The surface that this minibinder covers on a heme-binding protein from Vibrio spans a strand, the face of a neighboring helix and several loops. It mixes nonpolar patches with acidic and amide side chains.

Target sequence: MMKLTTAQALLSKVQLEAIGNQQTVAAAIVDAHGDLVAFMKMDGCSPQAALLAQNKAYSSARDRQPSGNLGQWAREAGRDLSYWTDPRITGFKGGMPIEINQQVIGAIGISGLSEDEDEQLAVLALESIVD

Starting binder, 86 residues: EVELVRLSNSNMFIIRARGKKYRILLYDDYAVVAFRGELYKVDRDEMLSLIELVAENGSSLSMEEVEKALRRIVKRGKRLDLVRSR

The predicted pose of the binder on its target:
């Protein structure tokens, strides 16, 4: 189960990394159902990035894989993401599942950088999560 | 001793043992791995070979052996620097 203390530690790691790189992001942590557990928005981060971080986390938790893979699948299949019938689903990179003991317990979502950089920061932030 | 997990049949792979996990994104022509606080873009085929080795032989591998292979792979790769100013 995703615990608040774990979620807060991840958000702190993201903030520290972003500050060290002179970046401004929003980040969200959701549980295995995609329900919000914790959220942070750095000063000056856009409202759209704040919303998108939450939807990336949501999408990654619901599909149990990186959110960018949903976008890739849609492009290859010639469909858009409305076929998922859930307006919170996004195919942008930056959502990453959080796995412990072979179970996805939640996800992180980051927005405010390029798609690749959002995903990269998420992967880096997760490095400390172990079984 | 070392286990491979392929998360949700996706391009995300996790090499793990007690107290340690390495997360790998495997793309068509490269891979990304977080290692010792840094992020690396690495050769796809070298990373895939390590993934396959762990999948087939993980019970007889130590994490030290896996980490040695990872160090070699990241040394030949490129550290990904996130943009410092925009």
């Amino acid at each position: 189960m995703m615990k608040l203390t774990t979620a807060q530690a991840l958000l702190s790691k993201v903030q520290l990394e972003a500050i060290g790189n002179q970046q401004t992001v929003a980040a969200a942590i959701v549980d295995a159902h995609g329900d919000l557990v914790a959220f942070m928005k750095m000063d000056g981060c856009s409202p759209q990035a704040a919303l998108l971080a939450q939807n990336k986390a949501y999408s990654s938790a619901r599909d149990r894989q990186p959110s960018g893979n949903l976008g890739q699948w849609a492009r290859e299949a010639g469909r858009d993401l409305s076929y998922w019938t859930d307006p919170r689903i996004t195919g942008f990179k930056g959502g990453m599942p959080i796995e412990i003991n072979q179970q996805v317990i939640g996800a992180i979502g980051i927005s405010g950088l390029s798609e690749d950089e959002d995903e990269q920061l998420a992967v880096l932030a997760l490095e400390s999560i172990v079984d | 001793e070392v286990e491979l997990v392929r998360l949700s049949n996706s391009n995300m792979f996790i090499i793990r043992a007690r107290g340690k996990k390495y997360r790998i994104l495997l793309y068509d022509d490269y891979a990304v791995v977080a290692f010792r606080g840094e992020l690396y873009k690495v050769d796809r085929d070298e990373m895939l070979s390590l993934i396959e080795l762990v999948a087939e032989n993980g019970s007889s591998l130590s994490m030290e052996e896996v980490e040695k292979a990872l160090r070699r792979i990241v040394k030949r790769g490129k550290r990904l620097d996130l943009v410092r100013s925009r």

All structures and binding effects here are inferred by computation, not observed. At the start, the binder's first two strands and the loop between them lie over target M96, P97 and E99, while its later strands cross the target helix bearing E119, V123 and E127. Each variant is compared with the parent sequence, the best design so far, and its edits are kept only if it ranks better.

With the edit Y27N, predicted affinity falls sharply. Binder Y27 reaches from a loop to hydrogen-bond with target E119, whereas the variant cannot be placed reliably on the target. Asparagine is also polar, but probably lacks the reach and bulk of the ring.

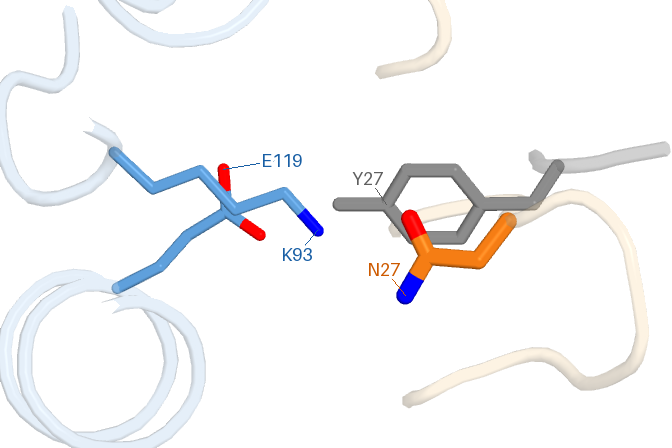
Y27N beside target K93 and E119, with the old side chain gray, the new one orange and target residues blue. In every panel, a dashed line is a polar contact in that particular model; the discussion ignores those that don't recur across predictions.

The S8I variant ranks worse. In the binder's loop, serine rests against target R64 and hydrogen-bonds to its backbone. Isoleucine trades both contacts for a bond from its own backbone to target N69, which suggests that a small polar residue fits this turn better.

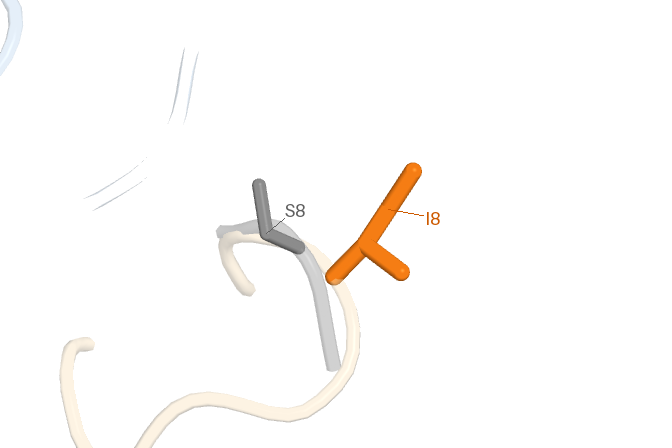
S8I, with the old binder laid onto the new pose and no target residue near enough to draw.

L82D is predicted to be neutral. The binder's loop leucine lies against target E117 and L121, while aspartate finds no lasting partner. That packing seems dispensable, or is offset by a new contact between binder V32 and target Q120. Leucine stays.

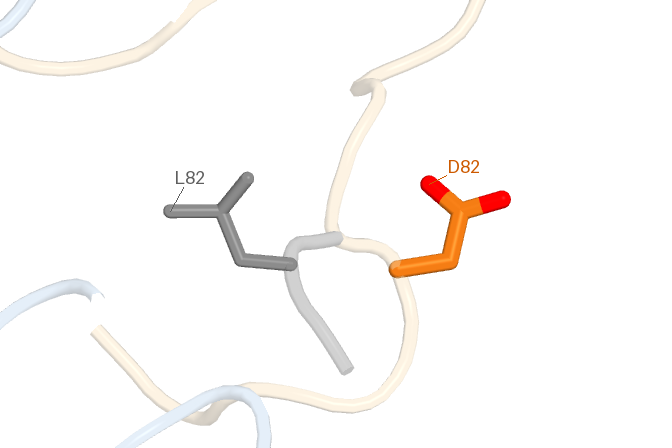
L82D, with the old binder overlaid on the new pose and no target residue within drawing range.

Together, N11L and I14H send computed binding far down. Leucine cannot keep the hydrogen bond from binder N11 to target N69, and histidine only grazes target E99, where I14 sits snugly. Either loss could be responsible.

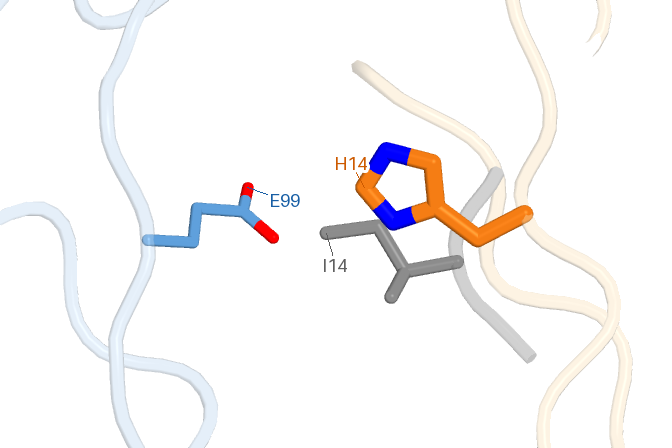
I14H next to target E99.

The pair F35R and G37I comes out far behind in the prediction, with no dependable binding arrangement. Binder F35 hardly meets target E127, but the backbone of G37 hydrogen-bonds to it. Glycine permits turns that isoleucine resists, so a distorted loop is plausible, although the arginine may also contribute.

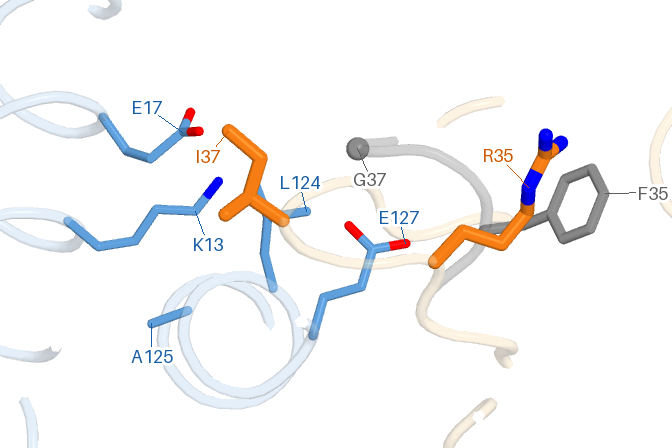
G37I and F35R laid onto the earlier pose, with target K13, E17, L124, A125 and E127.

With V83R, predicted affinity rises. Valine in this binder loop only brushes target N21 and Q23, whereas arginine settles against N21, probably because its longer side chain spans the gap. V83R becomes part of the parent sequence.

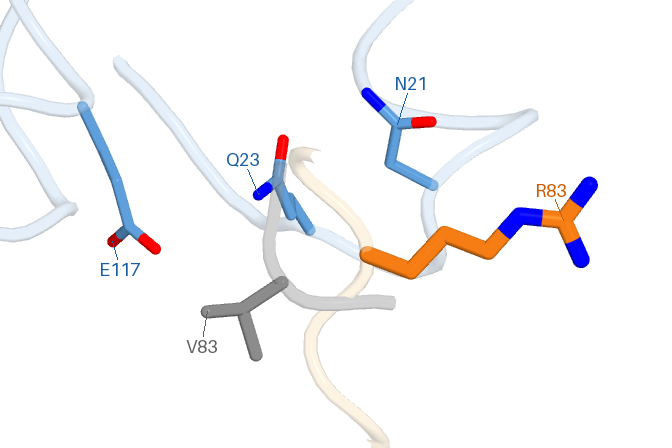
V83R with target N21, Q23 and E117.

K21R is predicted to be deleterious. Arginine keeps the binder lysine's salt bridges to target E99 and D131 and its hydrogen bond to the E99 backbone, but no longer packs against target V130 and D131. Binder L7 also loses contacts. Charge alone is apparently not enough, and the slimmer tip of lysine may fit better.

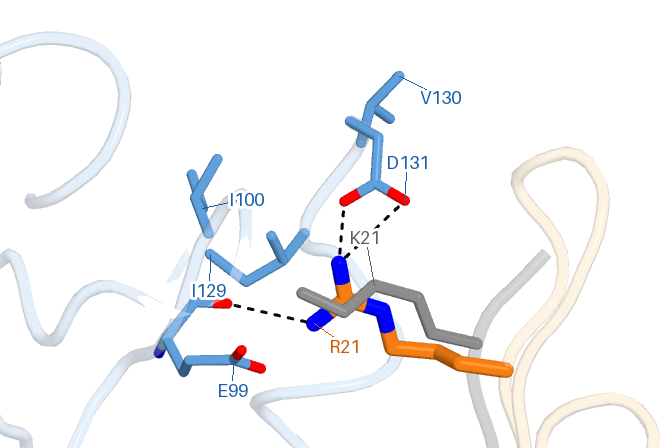
K21R among target E99, I100, I129, V130 and D131.

Computed binding drops steeply with I14M. Methionine makes only glancing contact with target E99, binder L7 leaves target E99 and V104, and binder E3 loses its hydrogen bond to target Q102. Both side chains are nonpolar, so the difference may lie in isoleucine's branch near the backbone, a shape that suits strands.

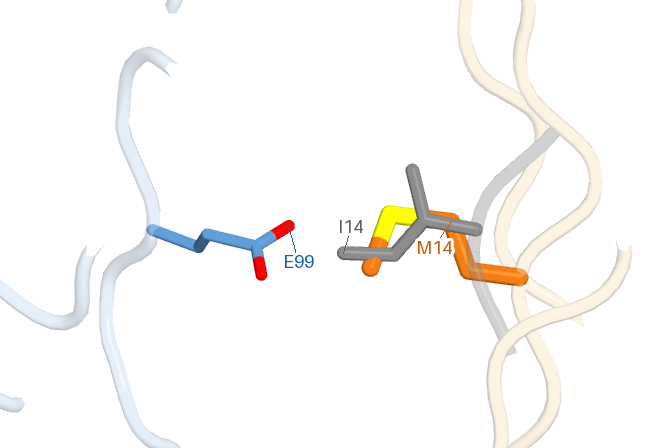
I14M beside target E99.

A variant combining L7F and R23D ranks far worse and has no well-defined placement. In the parent sequence, binder L7 covers target P97, E99 and V104, and binder R23 hydrogen-bonds to the backbone of target L126 and I129. Aspartate cannot donate those bonds and brings negative charge near target E127. That is a likely cause, but this variant does not separate the edits.

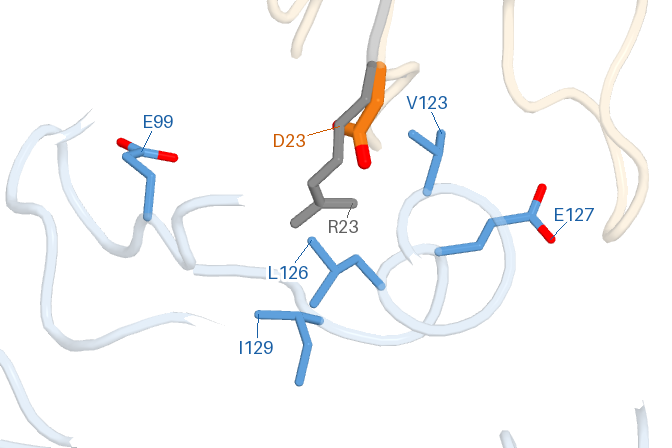
R23D laid onto the earlier pose, with target E99, V123, L126, E127 and I129.

F35E leaves predicted affinity about the same and is not kept. Neither side chain does more than skim target E127, so this binder strand position appears peripheral. Its tolerance casts suspicion on G37I in the earlier pair, though glutamate says little about arginine.

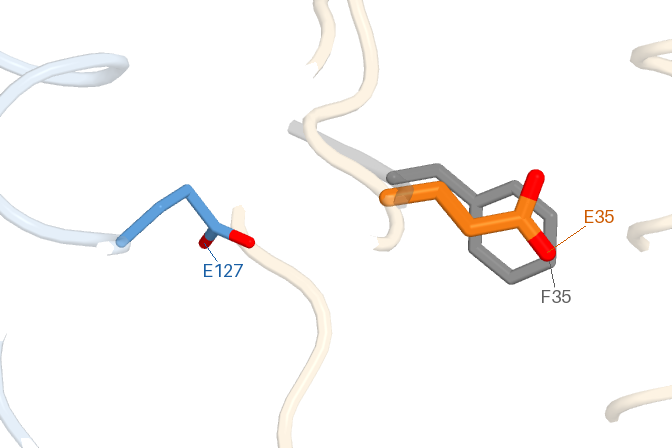
F35E near target E127.

When M12F accompanies L82N, computed binding goes down greatly, and the binder's position becomes uncertain. Binder M12 normally nestles against target P66, M96 and P97. Binder L82, in the current parent sequence, contacts target E117, Q120 and L121 and bonds through its backbone to target Q23. With both sites changed, the loss cannot be assigned to either.

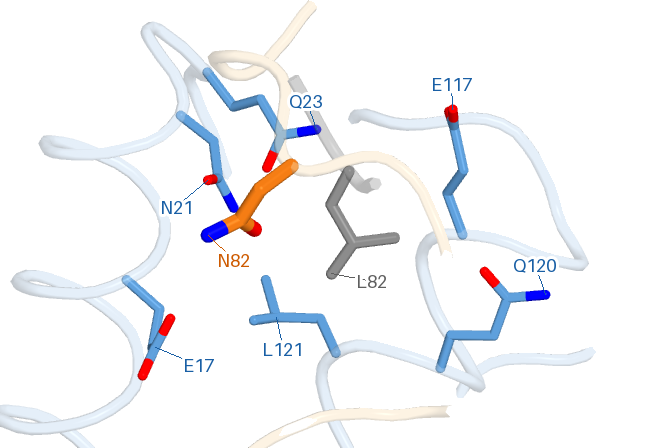
L82N laid onto the earlier pose, with target E17, N21, Q23, E117, Q120 and L121.

I14N is predicted to be strongly deleterious. Asparagine gains a hydrogen bond to target E99 but gives up isoleucine's packing, and elsewhere binder D28 comes close to the like-charged target E76. A new hydrogen bond must compete with water, and here it probably cannot repay the loss of a branched, nonpolar strand residue.

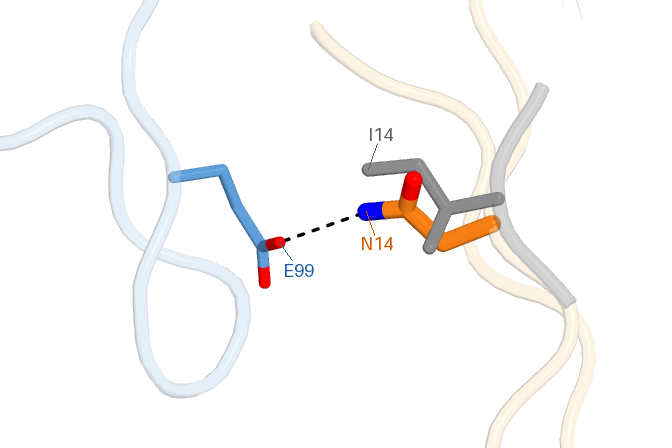
I14N alongside target E99.

K21Q with Y30F comes out behind in the prediction. Uncharged glutamine forfeits the binder's position 21 salt bridges to target E99 and D131, along with the backbone hydrogen bond. Phenylalanine loses only the faint contact of binder Y30 with target K93, making the lysine edit the likelier cause.

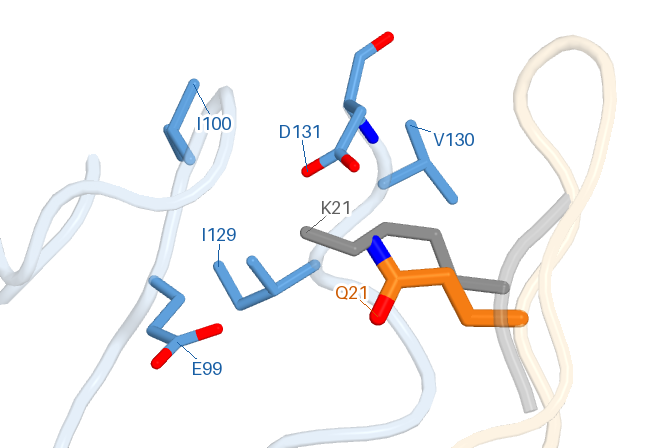
K21Q with target E99, I100, I129, V130 and D131.

Predicted affinity falls a long way for I14E plus L25Y, and no convincing complex forms. The first edit puts an acid beside target E99. The second puts a large ring where binder L25 fits against target M96, E119 and V123. Repulsion, crowding or both could explain the result.

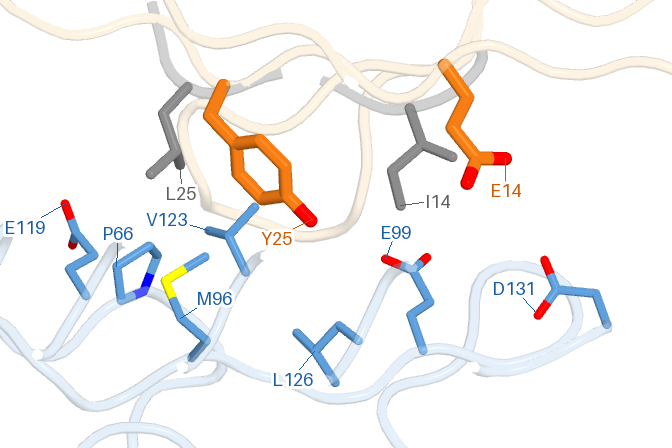
L25Y and I14E with target P66, M96, E99, E119, V123, L126 and D131.

The variant carrying L80F and R83I ranks worse. Binder position 80 touches target Q120 with either side chain, but isoleucine at 83 scarcely reaches target N21, much like the earlier valine. This fits a need for length at 83, although the whole binder shifts and L80F may share the blame.

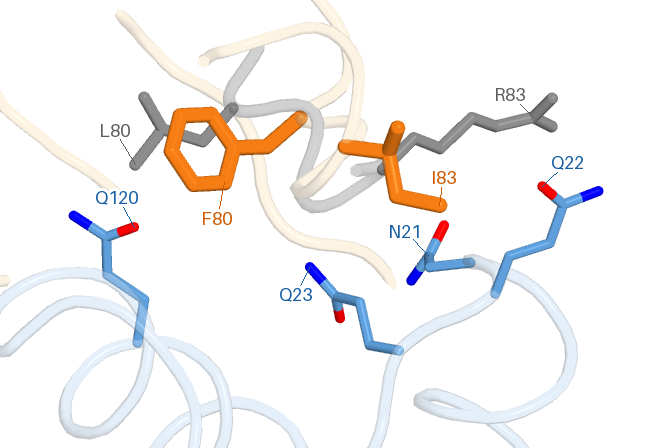
R83I and L80F with target N21, Q22, Q23 and Q120.

With L7F and M12Y, computed binding goes up. Binder F7 keeps leucine's contacts with target P97, E99 and V104 and adds Q65, while binder Y12 takes methionine's place against target P66, M96 and P97. Between them, binder N9 gains a hydrogen bond to target N69 as binder S8 leaves target R64. Aromatic rings often sit well on prolines, which may explain the gain, but neither edit can be credited alone. Both join the parent sequence, and R23D now looks more likely to have caused the earlier loss with L7F.

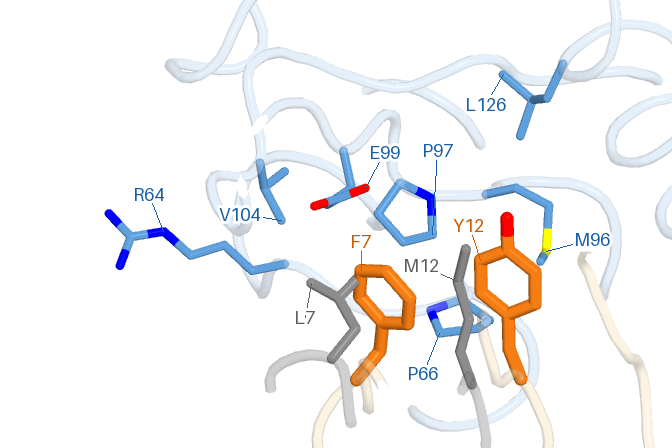
L7F and M12Y with target R64, P66, M96, P97, E99, V104 and L126.

Y12H combined with L82G ranks far worse. The smaller histidine ring holds on to target P66 and M96 but loses P97, and binder N9 no longer bonds to target N69. Glycine loses the backbone hydrogen bond from binder L82 to target Q23, perhaps by loosening the loop. Either edit may account for the drop.

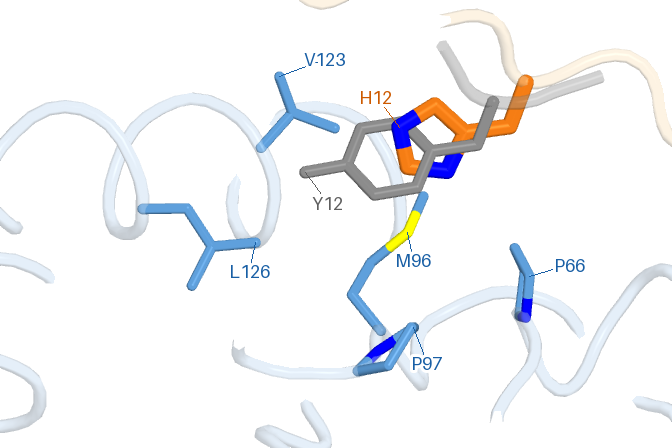
Y12H with target P66, M96, P97, V123 and L126.

The best design overall carries L7F, M12Y and V83R. It ranks far better than the start, and its interface is predicted with confidence.

Final sequence: EVELVRFSNSNYFIIRARGKKYRILLYDDYAVVAFRGELYKVDRDEMLSLIELVAENGSSLSMEEVEKALRRIVKRGKRLDLRRSR

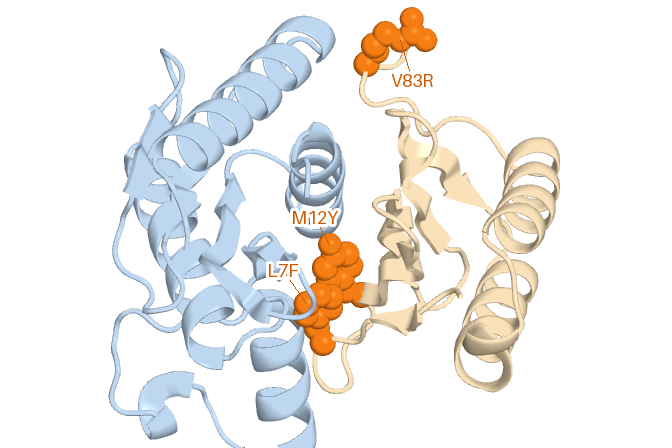
The whole final complex, with the target pale blue, the binder pale orange and side chains that differ from the start as orange spheres.

Against this target, the predictions favor broad side chains over the patch around target P66, M96 and P97, best supplied here by binder F7 and Y12 together. Along the acidic edge they favor binder K21, bridging target E99 and D131, and probably R23, bonding to the end of the target helix. On that helix, binder Y27 supplies the reach to target E119, with L25 packing alongside. At the rim, a long arginine at binder position 83 reaches target N21. Isoleucine is preferred to everything tried at binder position 14, possibly for structural support, since it makes no steady target contact in the final complex.

The predictions disfavor shortening binder Y27 to asparagine, putting isoleucine at position 8, and even the conservative-looking I14M and K21R. Paired edits warn, less firmly, against an acid at binder position 23, a larger residue at 25 and the loss of glycine at 37. Binder positions 35 and 82 each accept an acid in a single edit, with no predicted gain.